The target is an AraC family transcriptional regulator from Pseudomonadota, or possibly one domain of it. The site spans several helices and nearby loops, mixing hydrophobic and acidic side chains.

Target: MSPLLRELIRAFGALPAEYDEQGPGGRLAAVLLDQVAAAPTLGLMLPLPQEPRLRQICEALEAEPDSREGLAAWSARLGCTERTLARLFRQHTGLNFRLWRQRLRLISALPLLEAGERVTDVAIACGYDSVSAFIASFREHFGATPGEFAGERGMGE

Starting nanobody: QVQLVESGGGLVQAGGSLKVSCAASGRLFFLYHMAWFRQAPGKEREFVSGILWSGKTYYADSVKGRFTISRDNTKNTVSLQMDSLKPEDTAVYYCAATPGGFRSLRKPSKQIYWGQGTQVTVSS

A model of the two together, with the target as the first chain:
Amino acid sequence: MSPLLRELIRAFGALPAEYDEQGPGGRLAAVLLDQVAAAPTLGLMLPLPQEPRLRQICEALEAEPDSREGLAAWSARLGCTERTLARLFRQHTGLNFRLWRQRLRLISALPLLEAGERVTDVAIACGYDSVSAFIASFREHFGATPGEFAGERGMGE
Amino acid sequence: QVQLVESGGGLVQAGGSLKVSCAASGRLFFLYHMAWFRQAPGKEREFVSGILWSGKTYYADSVKGRFTISRDNTKNTVSLQMDSLKPEDTAVYYCAATPGGFRSLRKPSKQIYWGQGTQVTVSS
């Protein structure tokens, strides 16, 4: 994720739910929307491979996030070895398959938090065993806590 | 809380066209998968069409080639253009949303937010 996008997400989360669209908050929202419109949104936050076989896998996971299919199942379907897919996945995304899936889940937390869902409910929905683990992963990836992103700075007090 | 409001339903003759639209609240609409489901009387809610946050589209076999889904992330809307309508397309059409990368697009039980529905009636 680019440093610019990371800071825009953090700053956007600090805005009140109703902000002056003609003021600094409105300008921030406009810049964020321009960044989204200028490139595929997922590609700004998660490395998306251009390799056709890997694209097929990533698109399937995006459409069916509940899928239990690992690289072994995909290797059989695509006619290559699991070792080959794992190597290509890391080569083209910089992430192993497990980490790539984990990041997809963290990114999906953003709209839930913006919509006002409780951090504890979001953590469970993202598959975390504890709220603390979710907060740590979210902060490491986005540079802000879920509470800071949602604009509820006193939530953890 | 994300709110979804459908519009554009109505009565149309077989062979006609109709466009239904869904307006969504929230600043991060661009991170949602959006879908249309429908439910005819006495039947279970079924998937009609979906559009991922990436823009990739999916259609149920029964509507492929006749229906076109689109989204406008600047207006927070998703639309379903329905052409060559048949009486069996008669149903309440629901807009649904789930965050990208987290929920299955096609399964009603996996959607997080639902609209109230809009009636589409296709007469013979």
């Amino acid at each position: 994720m680019s440093p610019l996008l990371r800071e825009l997400i953090r700053a956007f989360g600090a805005l009140p739910a109703e902000y002056d669209e003609q003021g600094p908050g409105g300008r921030l929202a406009a810049v964020l929307l321009d960044q989204v419109a200028a490139a595929p949104t997922l590609g700004l936050m998660l490395p998306l491979p251009q390799e056709p076989r890997l694209r097929q896998i990533c698109e399937a996971l995006e459409a069916e996030p509940d899928s239990r299919e690992g690289l072994a199942a995909w290797s059989a379907r695509l006619g290559c070895t699991e070792r080959t897919l794992a190597r290509l996945f890391r080569q083209h995304t910089g992430l192993n398959f497990r980490l790539w899936r984990q990041r997809l889940r963290l990114i999906s937390a953003l709209p839930l938090l913006e919509a006002g869902e409780r951090v504890t409910d979001v953590a469970i929905a993202c598959g975390y065993d504890s709220v603390s683990a979710f907060i740590a992963s979210f902060r490491e990836h986005f540079g802000a806590t879920p509470g800071e992103f949602a604009g509820e700075r006193g939530m953890g007090e | 809380q994300v709110q979804l409001v459908e519009s554009g339903g109505g009565l149309v003759q077989a062979g006609g066209s109709l466009k239904v639209s869904c307006a969504a609240s929230g600043r991060l609409f661009f991170l949602y998968h959006m879908a249309w489901f429908r439910q005819a009387p006495g039947k279970e809610r079924e998937f009609v069409s979906g559009i991922l946050w990436s823009g990739k589209t999916y259609y149920a076999d029964s509507v492929k080639g006749r229906f076109t889904i689109s989204r406008d992330n600047t207006k927070n809307t998703v639309s379903l253009q329905m052409d060559s309508l048949k009486p069996e397309d008669t149903a309440v059409y629901y807009c649904a949303a789930t965050p990208g990368g987290f929920r299955s697009l096609r399964k009603p039980s996996k959607q997080i937010y639902w609209g109230q529905g809009t009636q589409v009636t296709v007469s013979s």

Structures and outcomes here are all computed, so read every binding effect as a prediction. Numbering runs sequentially along each chain, without an antibody scheme. Edits are made to the parent, the best binder so far, which initially has no reliable modeled pose.

Q: Does L28V/F30Y/R103K compromise recognition of the target?

A: Yes, predicted recognition suffers. The edits shrink one CDR1 side chain, add a hydroxyl to another and swap cations in CDR3. Neither design docks convincingly, so contacts cannot explain the loss. The parent stays.

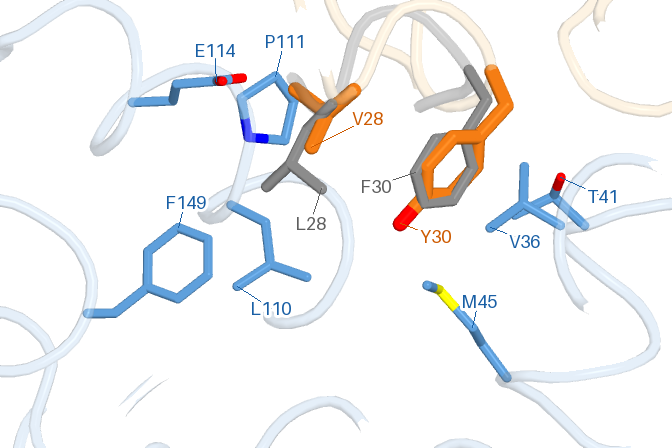
L28V and F30Y near target M45, L110 and P111, with old side chains gray, new ones orange and target residues blue. Only one of the repeated predictions is pictured each time, with dashes for its possible hydrogen bonds; the text counts only contacts that most of the models share.

Q: True or false: L28Q/F102L strengthens binding.

A: False; predicted binding weakens. CDR1 gains a polar amide and CDR3 loses an aromatic ring, but again there is no dependable pose to interpret.

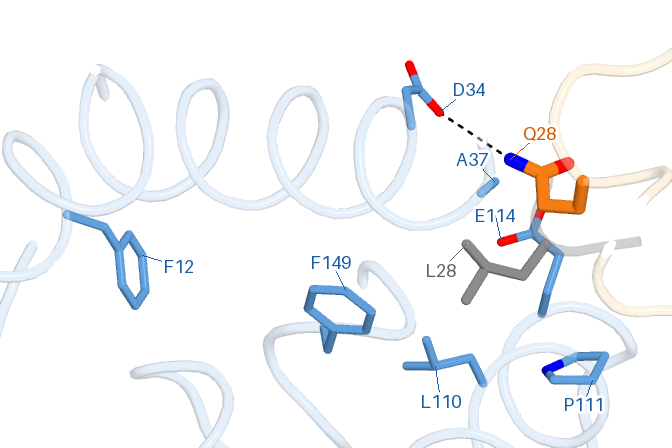
L28Q near target F12, L110 and F149.

Q: Does T98N/F102A weaken the interaction?

A: No, the modeled interaction tightens, and a credible pose emerges. In CDR3, N98 makes no lasting contact and A102 grazes target A63. Removing the bulky ring may let the loop settle, though neither edit is tested alone. This becomes the parent.

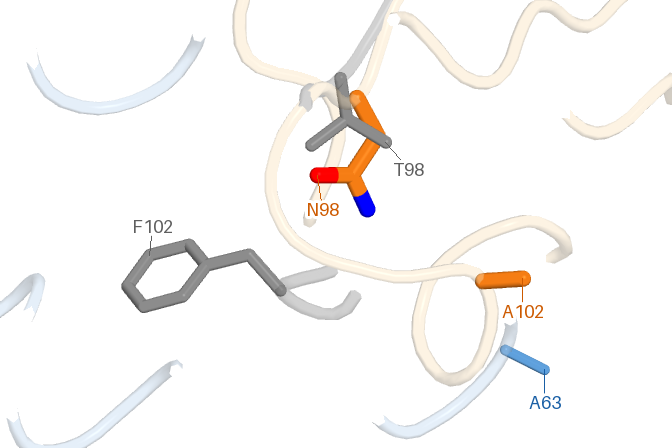
T98N and F102A with target A63, the old binder superimposed on the new pose.

Q: Would L28F/P99K lose grip on the target?

A: Yes, its predicted grip loosens sharply. In the parent, L28 rests against target L110, P111 and E114, and CDR3's P99 against target P111. The pose becomes uncertain, perhaps because a larger ring or a charge fits these snug contacts poorly.

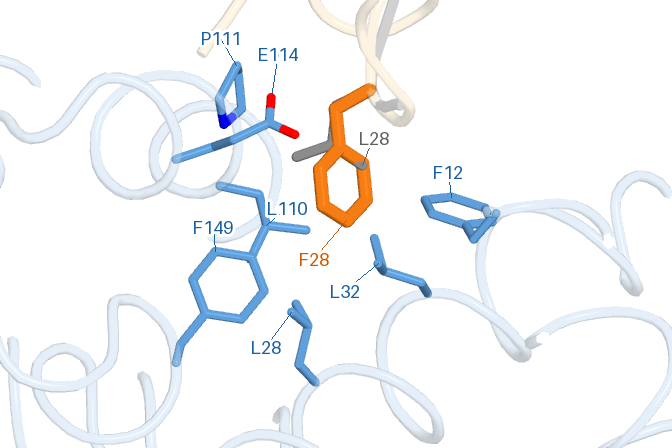
L28F on the earlier design's pose, near target F12, L110 and P111.

Q: Should P99I be considered a gain-of-binding variant?

A: No, it loses much of its predicted binding. P99's contact with target P111 gives way to an unsettled pose. Isoleucine is also hydrophobic, so proline's compact shape or its restraint of the backbone probably matters.

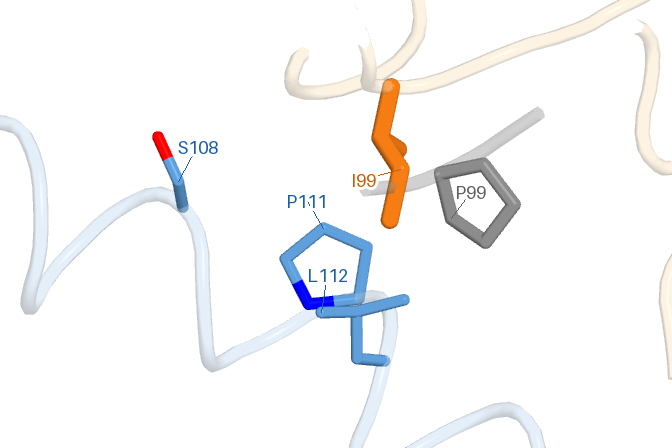
P99I near target S108, P111 and L112.

Q: Could R27F/H33Y/G100W boost affinity?

A: No, predicted affinity falls. In CDR1, R27's packing on target F12 becomes F27's faint contact with target L33 and E114, while Y33 preserves H33's hydrogen bond to the target's E62 backbone. In CDR3, W100 packs against target L112, E117 and A125, where glycine made little contact. The pose shifts: L28 and Y32 gain hydrogen bonds, but L28 leaves target L110. The added bulk may displace the binder.

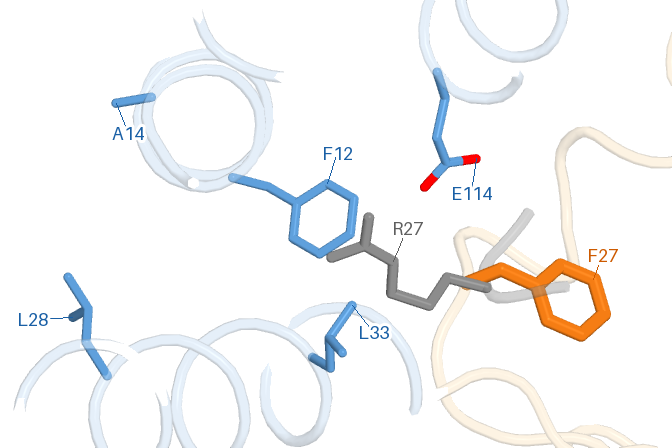
R27F near target F12, L33 and E114.

Q: Does P99V compromise recognition?

A: Yes, predicted recognition declines, though less than with isoleucine. V99 keeps target P111 and adds L112. The binder's Y32 gains a hydrogen bond to the target's P111 backbone, while its H33 loses the one to E62. Smaller valine seems easier to accommodate, yet still lacks proline's ring.

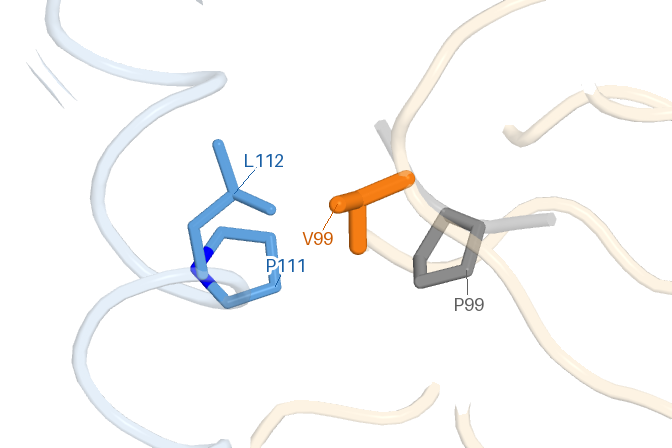
P99V beside target P111 and L112.

Q: True or false: S54H strengthens binding.

A: False; computed binding gets weaker. In CDR2, S54 hydrogen-bonds to target E62 through both backbone and side chain. Histidine leaves the pose in doubt, plausibly because its ring cannot reproduce that close geometry.

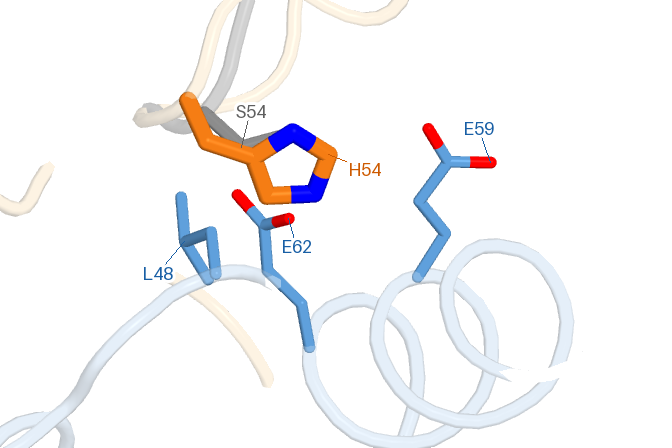
S54H on the earlier design's pose, near target L48, E59 and E62.

Q: Does S54Y weaken the interaction?

A: Yes, the predicted interaction is far weaker, with no trustworthy pose. Tyrosine has a hydroxyl too, but holds it much farther from the backbone, probably too far to replace serine at target E62.

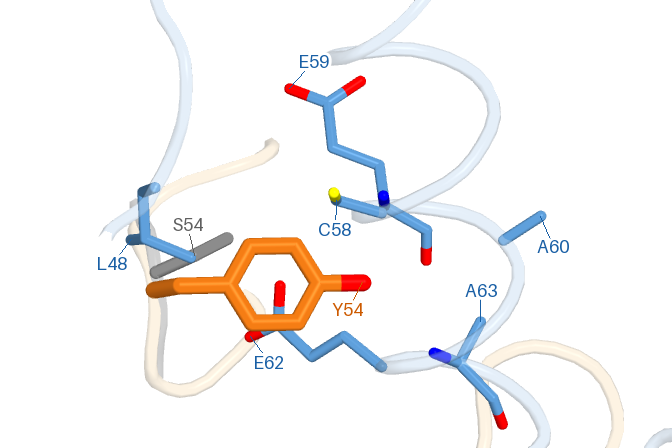
S54Y on the earlier design's pose, near target L48, E59 and E62.

Q: Would Y32F/P99R lose grip?

A: Yes, its modeled grip loosens greatly. CDR1's Y32 lies against target P111 and hydrogen-bonds to target E114. Phenylalanine lacks that hydroxyl, and arginine removes the proline that also meets P111. No clear pose remains, and either edit could be responsible.

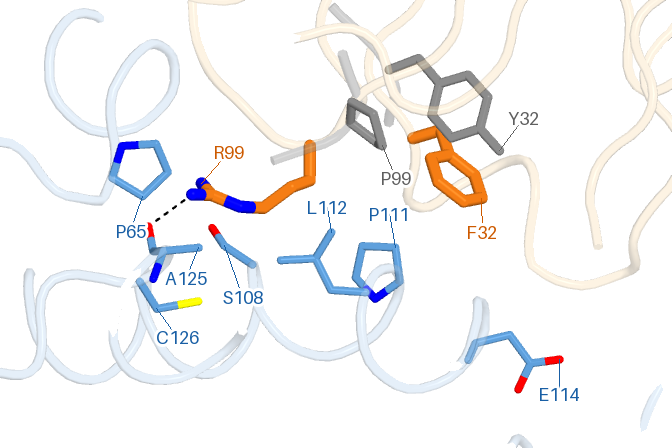
Y32F and P99R near target P111, L112 and E114.

Q: Should S54T/K107D be considered a gain-of-binding variant?

A: Yes, it gains predicted binding. T54 keeps a side-chain hydrogen bond to target E62 and packs against E62 and L48, although the backbone bond goes. H33 and W53 also lose contacts with target E62, while L28 reaches target F149 and framework N73 reaches target A37. CDR3 position 107 has no stable contact before or after. Threonine's short hydroxyl and extra methyl offer a plausible explanation, but K107D may contribute. Both edits carry forward.

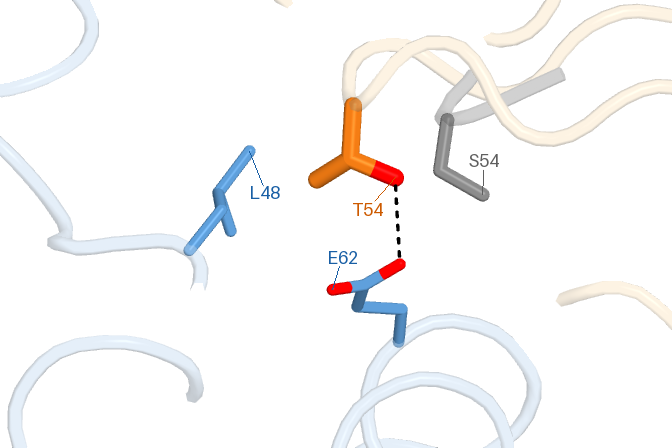
S54T beside target L48 and E62.

Q: Could G26V/A102H/R103K boost affinity?

A: No, expected affinity drops steeply. CDR1's G26 has no persistent contact, but the parent's A102 now packs on target A63 with a backbone-to-backbone hydrogen bond, and R103 forms a salt bridge and a backbone hydrogen bond with target E64. The variant has no reliable pose. Histidine may crowd this close approach, though the three effects cannot be separated.

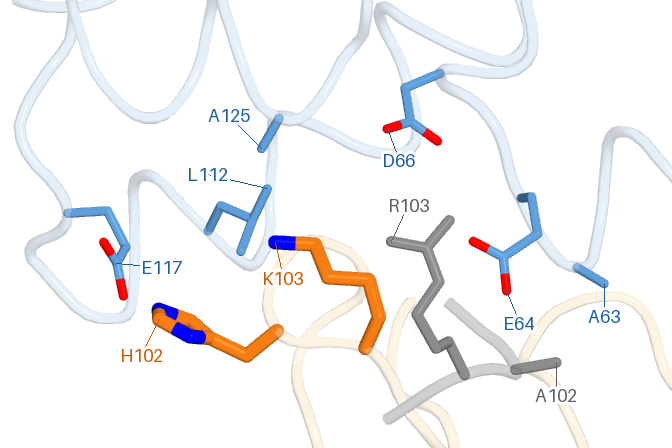
A102H and R103K on the earlier design's pose, near target A63, E64 and D66.

Q: Does W53Y/K56T compromise recognition?

A: Yes, predicted recognition worsens. In CDR2, W53 covers target L42, L46 and I107; tyrosine retains only L42 and adds a hydrogen bond to target S108. T56 trades lysine's packing and salt bridge with target E59 for glancing contacts with E59 and E62. Elsewhere, I112 reaches target A115 and N73 leaves target A37. Lost packing is a likely cost.

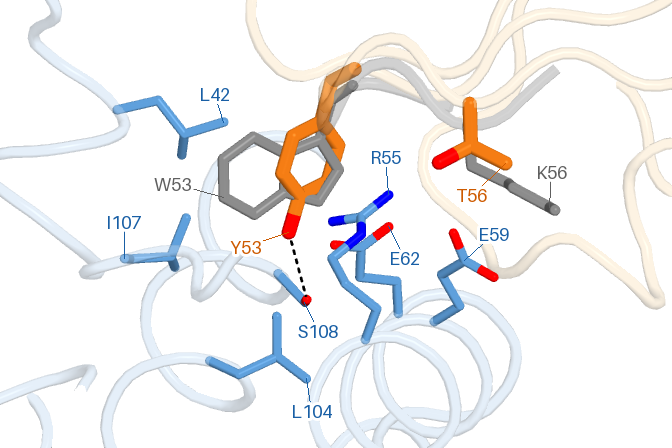
W53Y and K56T near target L42, E59 and I107.

Q: True or false: Y32P/Y113L strengthens binding.

A: False; predicted binding is much weaker, and the pose becomes unreliable. Proline removes Y32's ring from target P111 and its hydrogen bond to target E114, and may distort CDR1. CDR3's Y113 only brushes target A115, making Y32P the likelier, though unproven, cause.

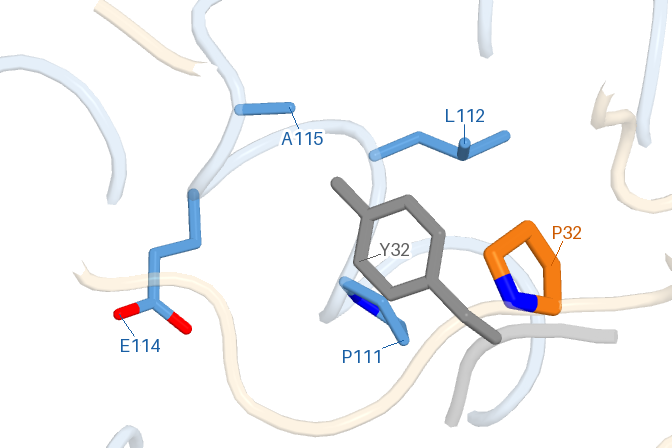
Y32P near target P111, E114 and A115.

Q: Does K56L weaken the interaction?

A: No, the computed interaction tightens. Leucine gives up the salt bridge to target E59 but still packs against that residue. Surface salt bridges often contribute little, since water competes for both charges. Packing may matter more here, consistent with shorter threonine's poor contact. This becomes the parent.

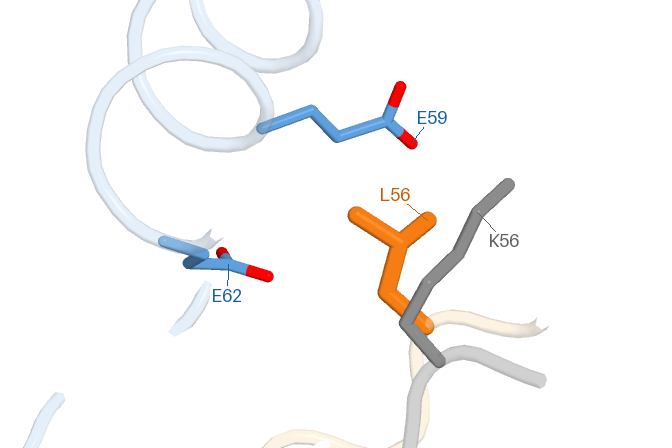
K56L beside target E59 and E62.

Q: Would N98M/G101S/S109G lose grip?

A: No, its predicted grip tightens. All three lie in CDR3. Positions 98 and 109 make no sustained contact either way, while S101 lightly touches target A63, E64 and P65, where glycine grazed only A63. L52 now packs on target A63, and R103 gains a salt bridge to target D66 while losing its backbone bond to E64. The loop may be subtly reshaped, but no single edit earns the credit. All three are kept.

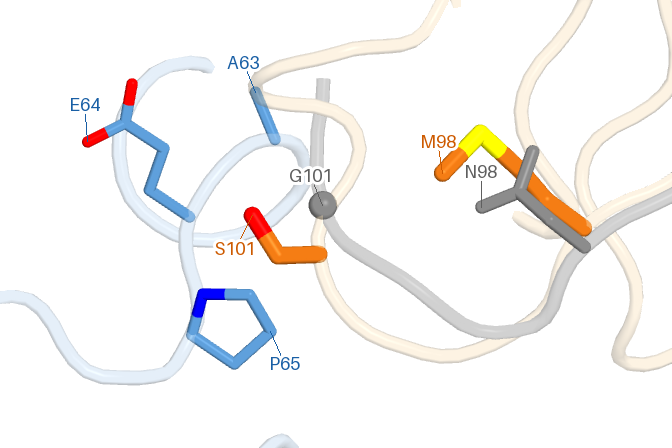
N98M and G101S with target A63, E64 and P65.

The best design carries S54T/K56L/T98M/G101S/F102A/K107D/S109G. It has a confidently modeled interface and is predicted to bind far better than the start.

Final nanobody: QVQLVESGGGLVQAGGSLKVSCAASGRLFFLYHMAWFRQAPGKEREFVSGILWTGLTYYADSVKGRFTISRDNTKNTVSLQMDSLKPEDTAVYYCAAMPGSARSLRDPGKQIYWGQGTQVTVSS

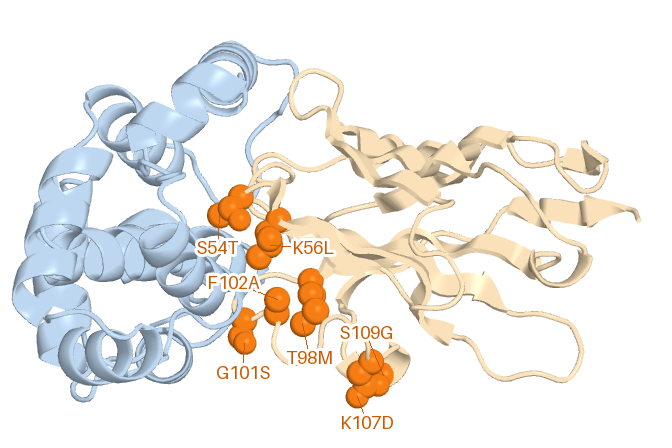
The final complex, with the target pale blue, the binder pale orange and side chains changed from the start as orange spheres.

What does this target want? The predictions favor hydrophobic coverage from CDR1: L28 against target F12, L110 and F149, F30 against the patch spanning target L33 to M45, and L31 and Y32 against target P111. R27 adds packing and a salt bridge to target E114, despite the like charge of target R153 nearby. In CDR2 they favor tryptophan at 53 over target L46 and I107, a short hydroxyl-bearing side chain at 54 for target E62, and leucine at 56 against target E59. In CDR3 they favor proline at 99 against target P111 and L112, a small residue at 102 beside target A63, and arginine at 103 for target E64 and D66.

The clearest things to avoid, supported by single edits, are rings at 54 and replacement of P99. The preferences at 27, 28, 30, 32, 53, 102 and 103 rest on modeled contacts and combined edits, and that at 31 on contacts alone, so they are less certain.